Student: The target is a DUF4019 domain-containing protein from Lysobacter: MPGMNISHDAVPHVAALIRAAFRLLEEIDNGRMLDIWERASESARRMVPPQEVATAIVPFRESQGALVSRDWVGARRDPAEPQYLRLTFQSRFAGWVGEEMVTLEQEADGIWRLAGYGVLPADALDA

The starting design is a 65-residue minibinder: MLRLREIRVREPKDGAVLQVVLEDDEDDDDEPEVYFIFMPGREGRRLVAAALRRAAARLERLARR

Folding the sequences together gives this model.
Amino acid sequence: MPGMNISHDAVPHVAALIRAAFRLLEEIDNGRMLDIWERASESARRMVPPQEVATAIVPFRESQGALVSRDWVGARRDPAEPQYLRLTFQSRFAGWVGEEMVTLEQEADGIWRLAGYGVLPADALDA
Amino acid sequence: MLRLREIRVREPKDGAVLQVVLEDDEDDDDEPEVYFIFMPGREGRRLVAAALRRAAARLERLARR
């Protein structure tokens, strides 16, 4: 169940996309990045082969230990590229704290599919 | 001592890829600073550019020590 439609007034329907992103993040937690990127949007798979994403992400995620908490903290949609929705999470693992981002793409069939993933350090103030 | 362990930047046709790992030498902390971005579109390129600026600023500060 990798995709769904959302209406022009996106906020009420974005909750289903947030739930889909949480399910994708659970798959990443369980080491299944290869499987989910193989089912990503066509443009995502052309951008980066699934093996390349999995090689970077699976060992990193495995080394960070158990999930402590993951909070959805934002959604962004650039009007210039409205087919993309980027969801941002504050994520805390036993060994790491940072931001995760999941981008979903609405493809021509109307289905929203995984299109991007990112991991960044937590915003820290430099002294 | 925190130092650059890996850097890869690519601009594939429809997006951007960044992989940067900064890690402290074995001793303490054990928490790596990582920037892994696999993102489509021009927004992906902007995120990678912003992340690179942050990583560069971090490395410049370390080089002054």

How does it sit?

Tutor: Its third strand pairs with the target's backbone at Tyr117 and Val119, setting binder Phe36 and Phe38 against a hydrophobic target helix. The binder's own helix forms salt bridges alongside. All structures and binding effects here are computed, not measured, and may be mistaken.

Student: Is the Asp14His, Tyr35Phe, Glu43Pro variant a tighter or looser binder?

Tutor: Far looser, by prediction, with no reliable placement. Binder Glu43 pairs with target Arg76 and Arg86. Proline removes that charge and may distort the helix, though the mutations can't be separated.

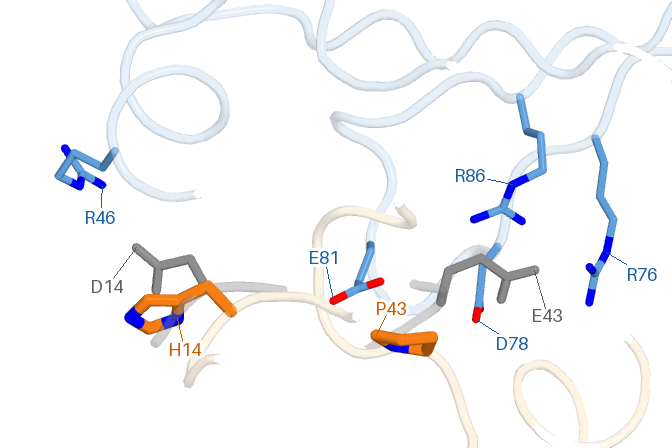
Glu43Pro and Asp14His near target Arg46, Arg76 and Arg86, with old side chains gray, new ones orange and target residues blue. The close-ups each come from a single predicted structure, whose polar contacts are dashed; the discussion ignores those that don't recur across predictions.

Student: How does Glu31Asp with Met39Arg stack up against the parent?

Tutor: Far behind in the prediction, again without a dependable pose. Binder Glu31 is peripheral, but Met39 nestles against target Met101, Gly116 and Tyr117, where a charge is plausibly costly.

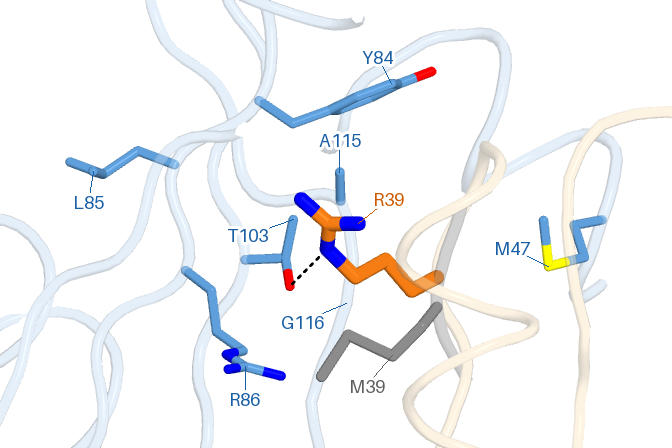
Met39Arg near target Tyr84, Arg86 and Gly116.

Student: What's the verdict on Phe38Leu with Glu43Arg?

Tutor: Very unfavorable: the model can't settle on a binding position. Leucine may underfill the space binder Phe38 occupies among target Val48, Val53, Ala56 and Ile57, while arginine would face the target's Arg76 and Arg86. Either could explain it.

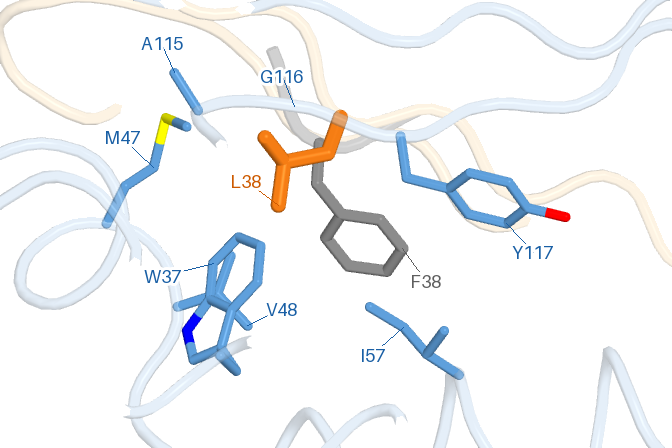
Phe38Leu near target Val48, Ile57 and Tyr117.

Student: Is binding preserved with Arg10Glu and Arg42Gln?

Tutor: Essentially preserved, as modelled. Binder position 10 now puts a like charge beside target Glu52, but binder Arg8 takes over the salt bridge, perhaps compensating. Gln42 keeps the arginine's backbone hydrogen bond to target Glu81.

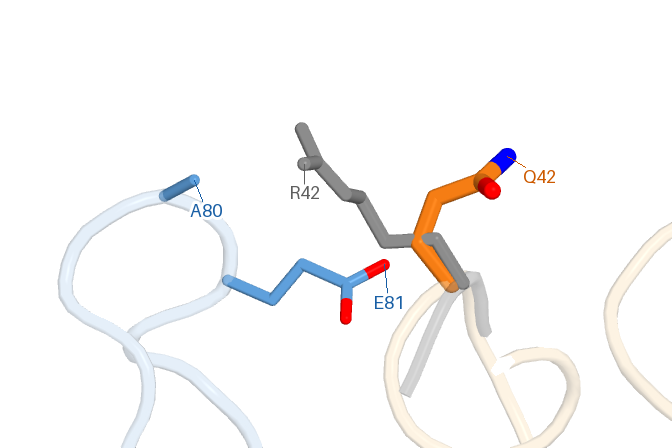
Arg42Gln beside target Ala80 and Glu81.

Student: Is Val34Arg with Phe36Leu likely to gain or lose affinity?

Tutor: Predicted to gain, so this becomes the parent. Binder Leu36 keeps the strand pairing and touches target Ile57 and Phe60, adding side-chain contact with Val119, which suggests a snugger fit. Binder Arg34 retains target Phe60 but loses Trp96, and binder Arg54 gains a salt bridge to target Glu99. Neither mutation can take sole credit.

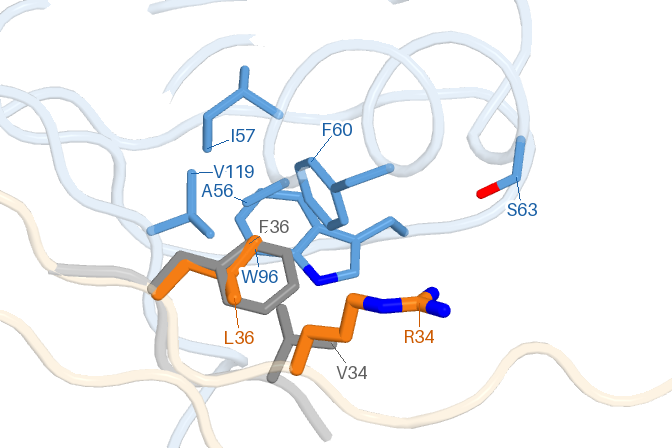
Phe36Leu and Val34Arg near target Ile57, Phe60, Trp96 and Val119.

Student: Would Arg10Leu with Leu47Lys make the binder better?

Tutor: Probably not; the prediction is much worse. Binder Arg8 again replaces Arg10 at target Glu52. Binder Lys47 pairs with target Glu99 and still touches Met101, but loses the leucine's contact with Arg86, while binder Met39 leaves target Gly116 and Tyr117. The new charge may unsettle this packing.

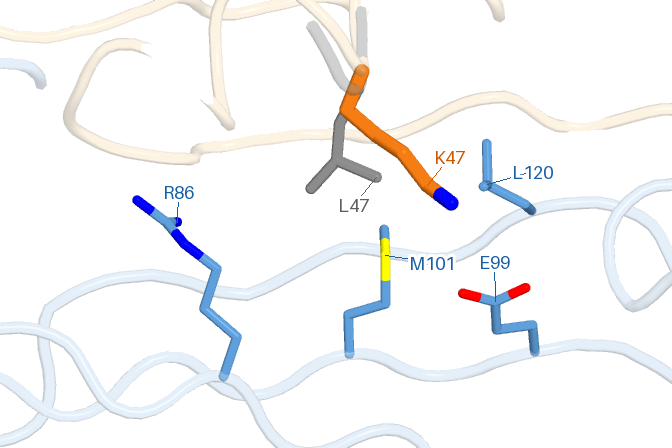
Leu47Lys near target Arg86, Glu99 and Met101.

Student: Is Asp14Glu with Glu43Asp tighter or looser?

Tutor: Predicted tighter, and both carry forward. The longer binder Glu14 keeps the salt bridge to target Arg46 and adds packing against Ser43, Arg46 and Met47. The shorter binder Asp43 holds target Arg86 without crowding the negative Asp78. Either may help, despite binder Arg54 losing target Glu99.

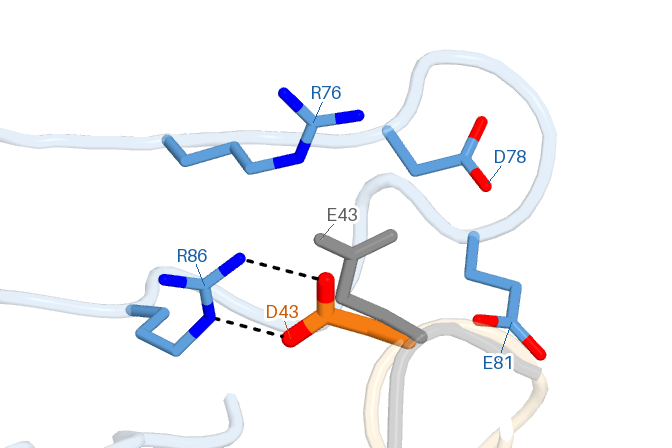
Glu43Asp near target Arg76, Asp78, Glu81 and Arg86.

Student: How does Glu33Phe with Tyr35Phe compare?

Tutor: It falls behind the parent in the model. Binder Phe33 rests on target Pro121, which the glutamate only grazes, and Phe35 keeps the tyrosine's contacts with target Leu120 and Pro121. The contacts don't explain the loss.

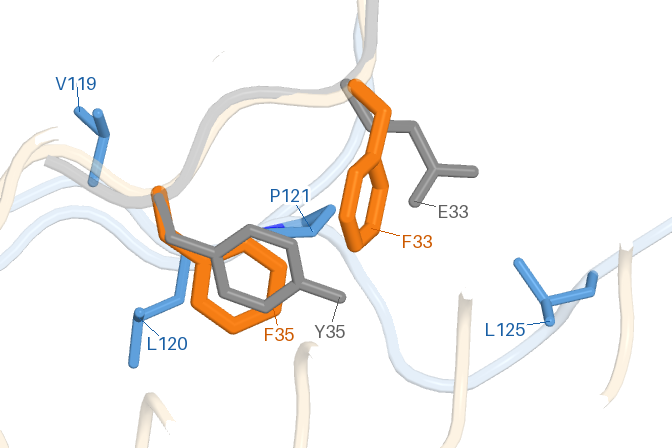
Tyr35Phe and Glu33Phe near target Leu120, Pro121 and Leu125.

Student: And the verdict on Ile37Met with Arg46Tyr?

Tutor: No real predicted change, so the parent stays. Binder Met37 reaches target Met101 and Leu120 more fully than isoleucine, but binder Met39 loses Met101, and Tyr46 gives up the salt bridge to target Asp78. Gains and losses may cancel.

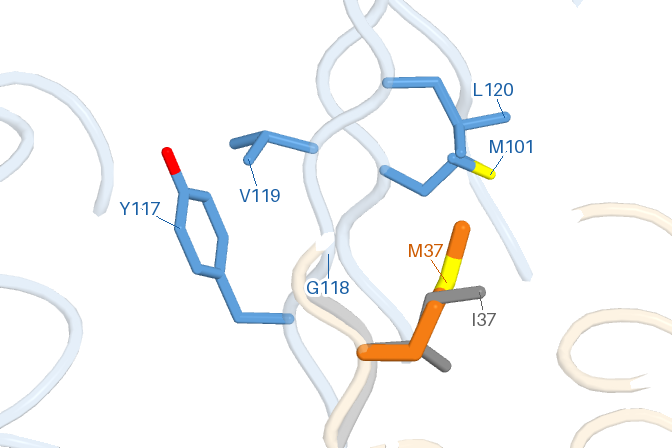
Ile37Met near target Met101 and Leu120.

Student: Is binding preserved with Pro32Arg, Leu47Val and Leu62Ala?

Tutor: Preserved and improved, by prediction, making this the new parent. Binder positions 32 and 62 have no lasting target contact before or after. Val47, like leucine, touches target Arg86 and Met101. Elsewhere, binder Met39, Asp43 and Arg54 gain contacts with target Arg86, Glu81 and Glu99, respectively. The smaller valine may let the helix settle, but its effect isn't isolated.

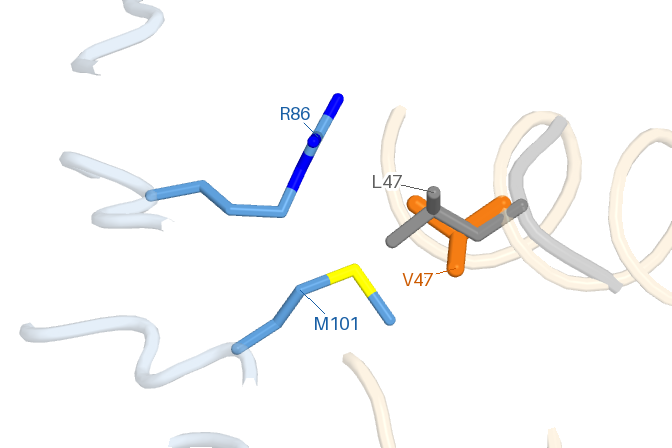
Leu47Val beside target Arg86 and Met101.

Student: Should Leu36Ser with Met39Val gain or lose affinity?

Tutor: It is expected to lose a great deal. Binder Ser36 keeps the backbone pairing but loses the packing against target Ile57, Phe60 and Val119. Val39 loses all the methionine's packing, only brushing target Met47. Strand pairing alone seems insufficient.

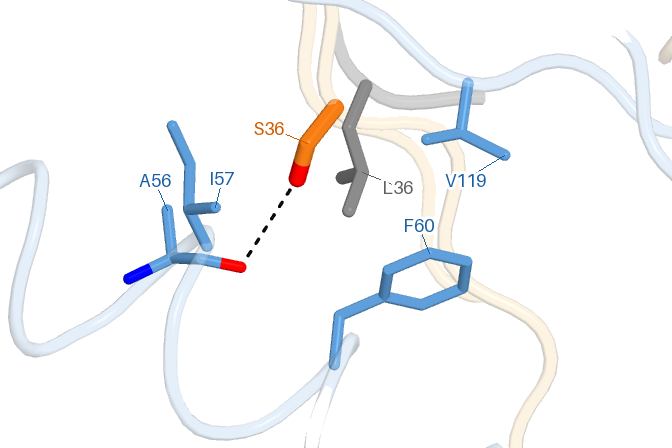
Leu36Ser near target Ile57, Phe60 and Val119.

Student: Would Glu14Gly with Tyr35Ser be an improvement?

Tutor: Probably not; it models worse. Glycine removes the binder's salt bridge to target Arg46 and the surrounding packing, while serine scarcely reaches target Leu120 and Pro121. Both probably leave useful surface uncovered.

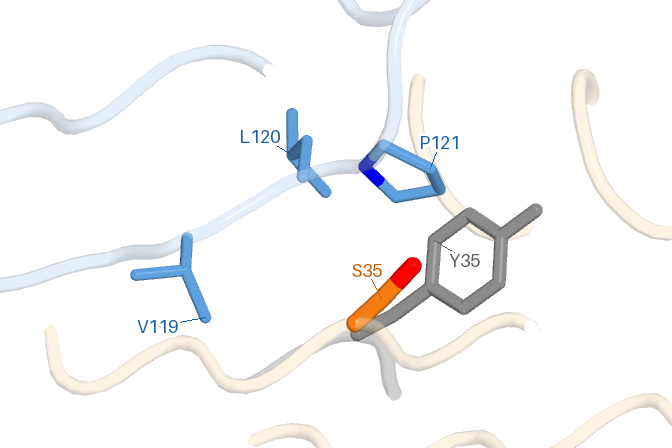
Tyr35Ser near target Val119, Leu120 and Pro121.

Student: Tighter or looser with Pro12Arg and Arg54Val?

Tutor: Looser, the model says. Binder Arg12 largely loses the proline's contact with target Met47. Binder Val54 touches target Ala124, apparently a poor trade for arginine's salt bridge to Glu99, packing against Leu120 and hydrogen bond to the Pro121 backbone.

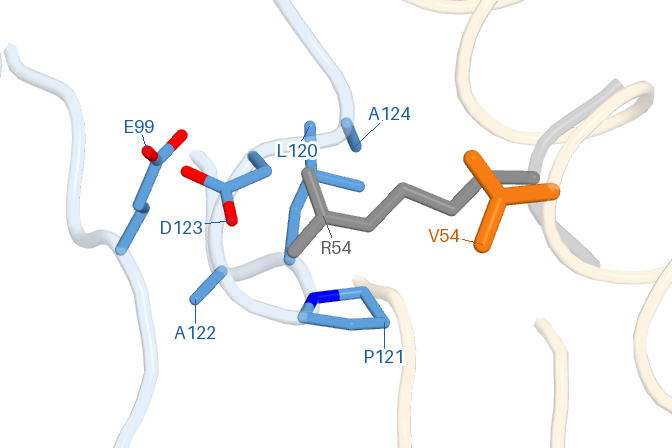
Arg54Val near target Glu99, Leu120, Pro121 and Ala124.

Student: Where does Tyr35Arg with Arg54Lys stand against the parent?

Tutor: Behind it, as predicted. Binder Arg35 keeps target Pro121 but trades Leu120 for Phe60, and Lys54 pairs with target Asp126 instead of Glu99. Binder Leu36 loses its backbone bond to target Val119, suggesting the strand shifts.

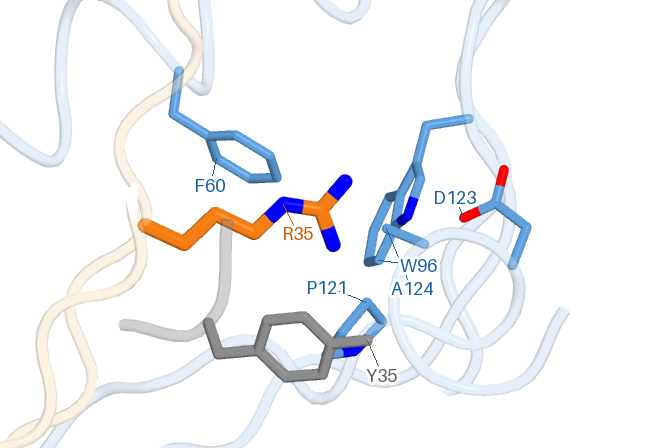
Tyr35Arg near target Phe60, Trp96 and Pro121, with the old binder laid onto the new pose.

Student: What's the verdict on Leu36Glu with Met39Gly?

Tutor: Strongly unfavorable, with no trustworthy predicted pose. Glutamate would bring a charge against target Ile57 and Phe60, while glycine removes the side chain lying on target Met101 and Tyr117. Both plausibly hurt.

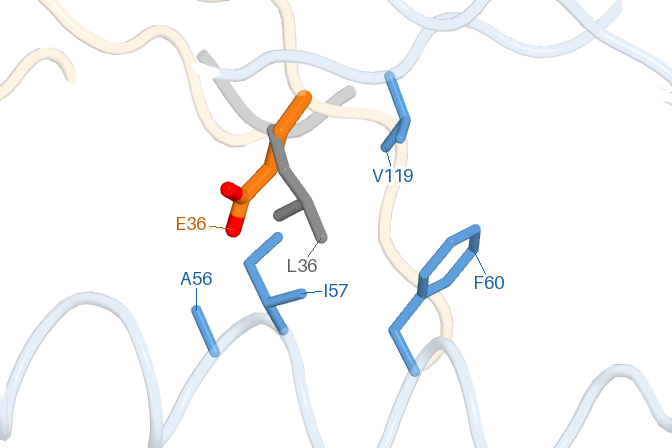
Leu36Glu near target Ile57, Phe60 and Val119, with the variant laid onto the parent's pose.

Student: Does binding hold with Leu36Met and Gly41Pro?

Tutor: No, predicted binding drops sharply. Binder Met36 keeps the strand pairing and target Ile57 and Phe60, trading Val119 packing for Ala56. Pro41 loses glycine's faint contacts, and binder Arg42 and Asp43 lose their backbone bonds to target Glu81. Proline may distort the turn into the helix, though methionine could contribute.

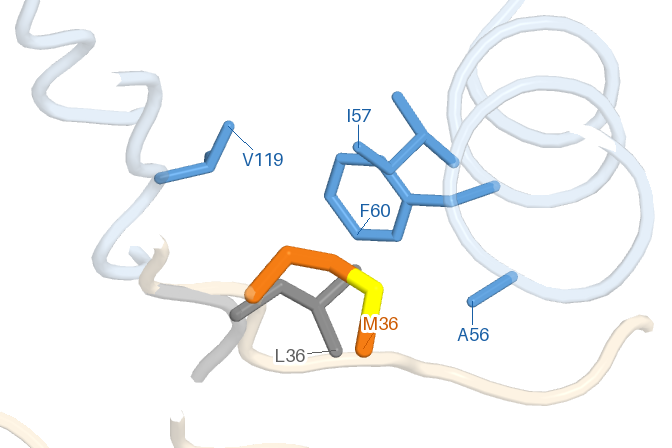
Leu36Met near target Ala56, Ile57, Phe60 and Val119.

Student: Are Arg10Phe, Glu14Ser and Tyr35Ile together likely to gain or lose affinity?

Tutor: Likely to lose, in the prediction. Binder Ile35 still covers target Leu120 and Pro121, but Phe10 and Ser14 give up the salt bridges to target Glu52 and Arg46, a plausible cause.

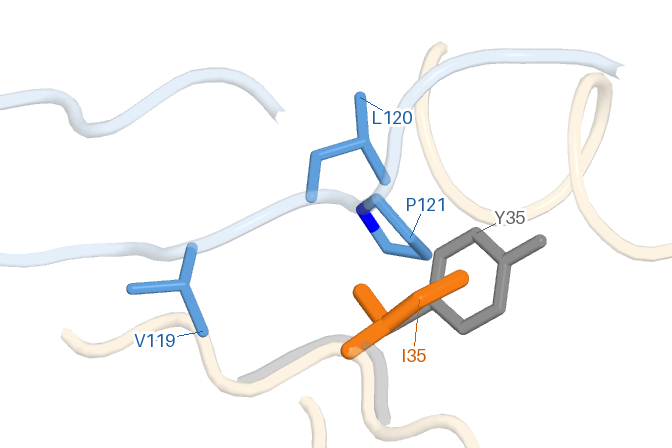
Tyr35Ile near target Val119, Leu120 and Pro121.

Student: Which design comes out best?

Tutor: The one carrying Asp14Glu, Pro32Arg, Val34Arg, Phe36Leu, Glu43Asp, Leu47Val and Leu62Ala, predicted to bind far better than the start, with a confidently modelled interface: MLRLREIRVREPKEGAVLQVVLEDDEDDDDERERYLIFMPGRDGRRVVAAALRRAAARLERAARR

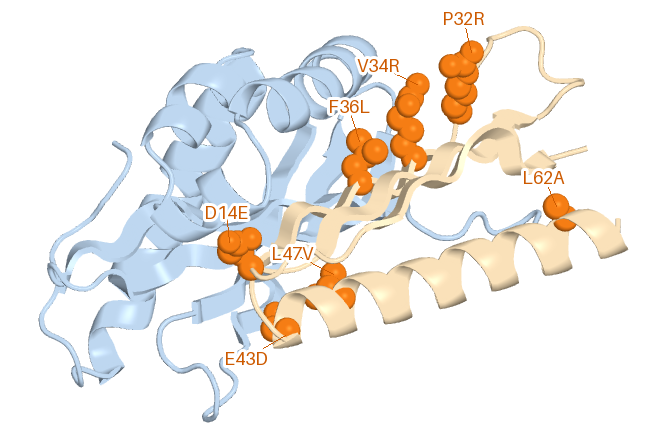
The final complex, with the target pale blue, the binder pale orange and side chains that differ from the start as orange spheres.

Student: So what does this target want from a binder?

Tutor: The predictions favor a strand paired with target Tyr117 and Val119 and anchored by hydrophobic side chains. On the binder, that means Leu36 and Phe38 against the helix around target Ile57, Met39 reaching target Met101, Pro40 against target Tyr84, and Tyr35 over target Leu120 and Pro121. A small hydrophobic residue suits binder position 47.

Around that core, they favor complementary charges: binder Glu14 for target Arg46, Asp43 for target Arg86, Arg54 for target Glu99, and an arginine near target Glu52. Binder positions 37, 42 and 46 seem more tolerant.

Because mutations come in groups, individual effects remain inferences. Still, the predictions argue against small or charged residues at binder positions 36 and 39, shrinking Phe38, positive charges at 43 or 47, and proline at 41 or 43.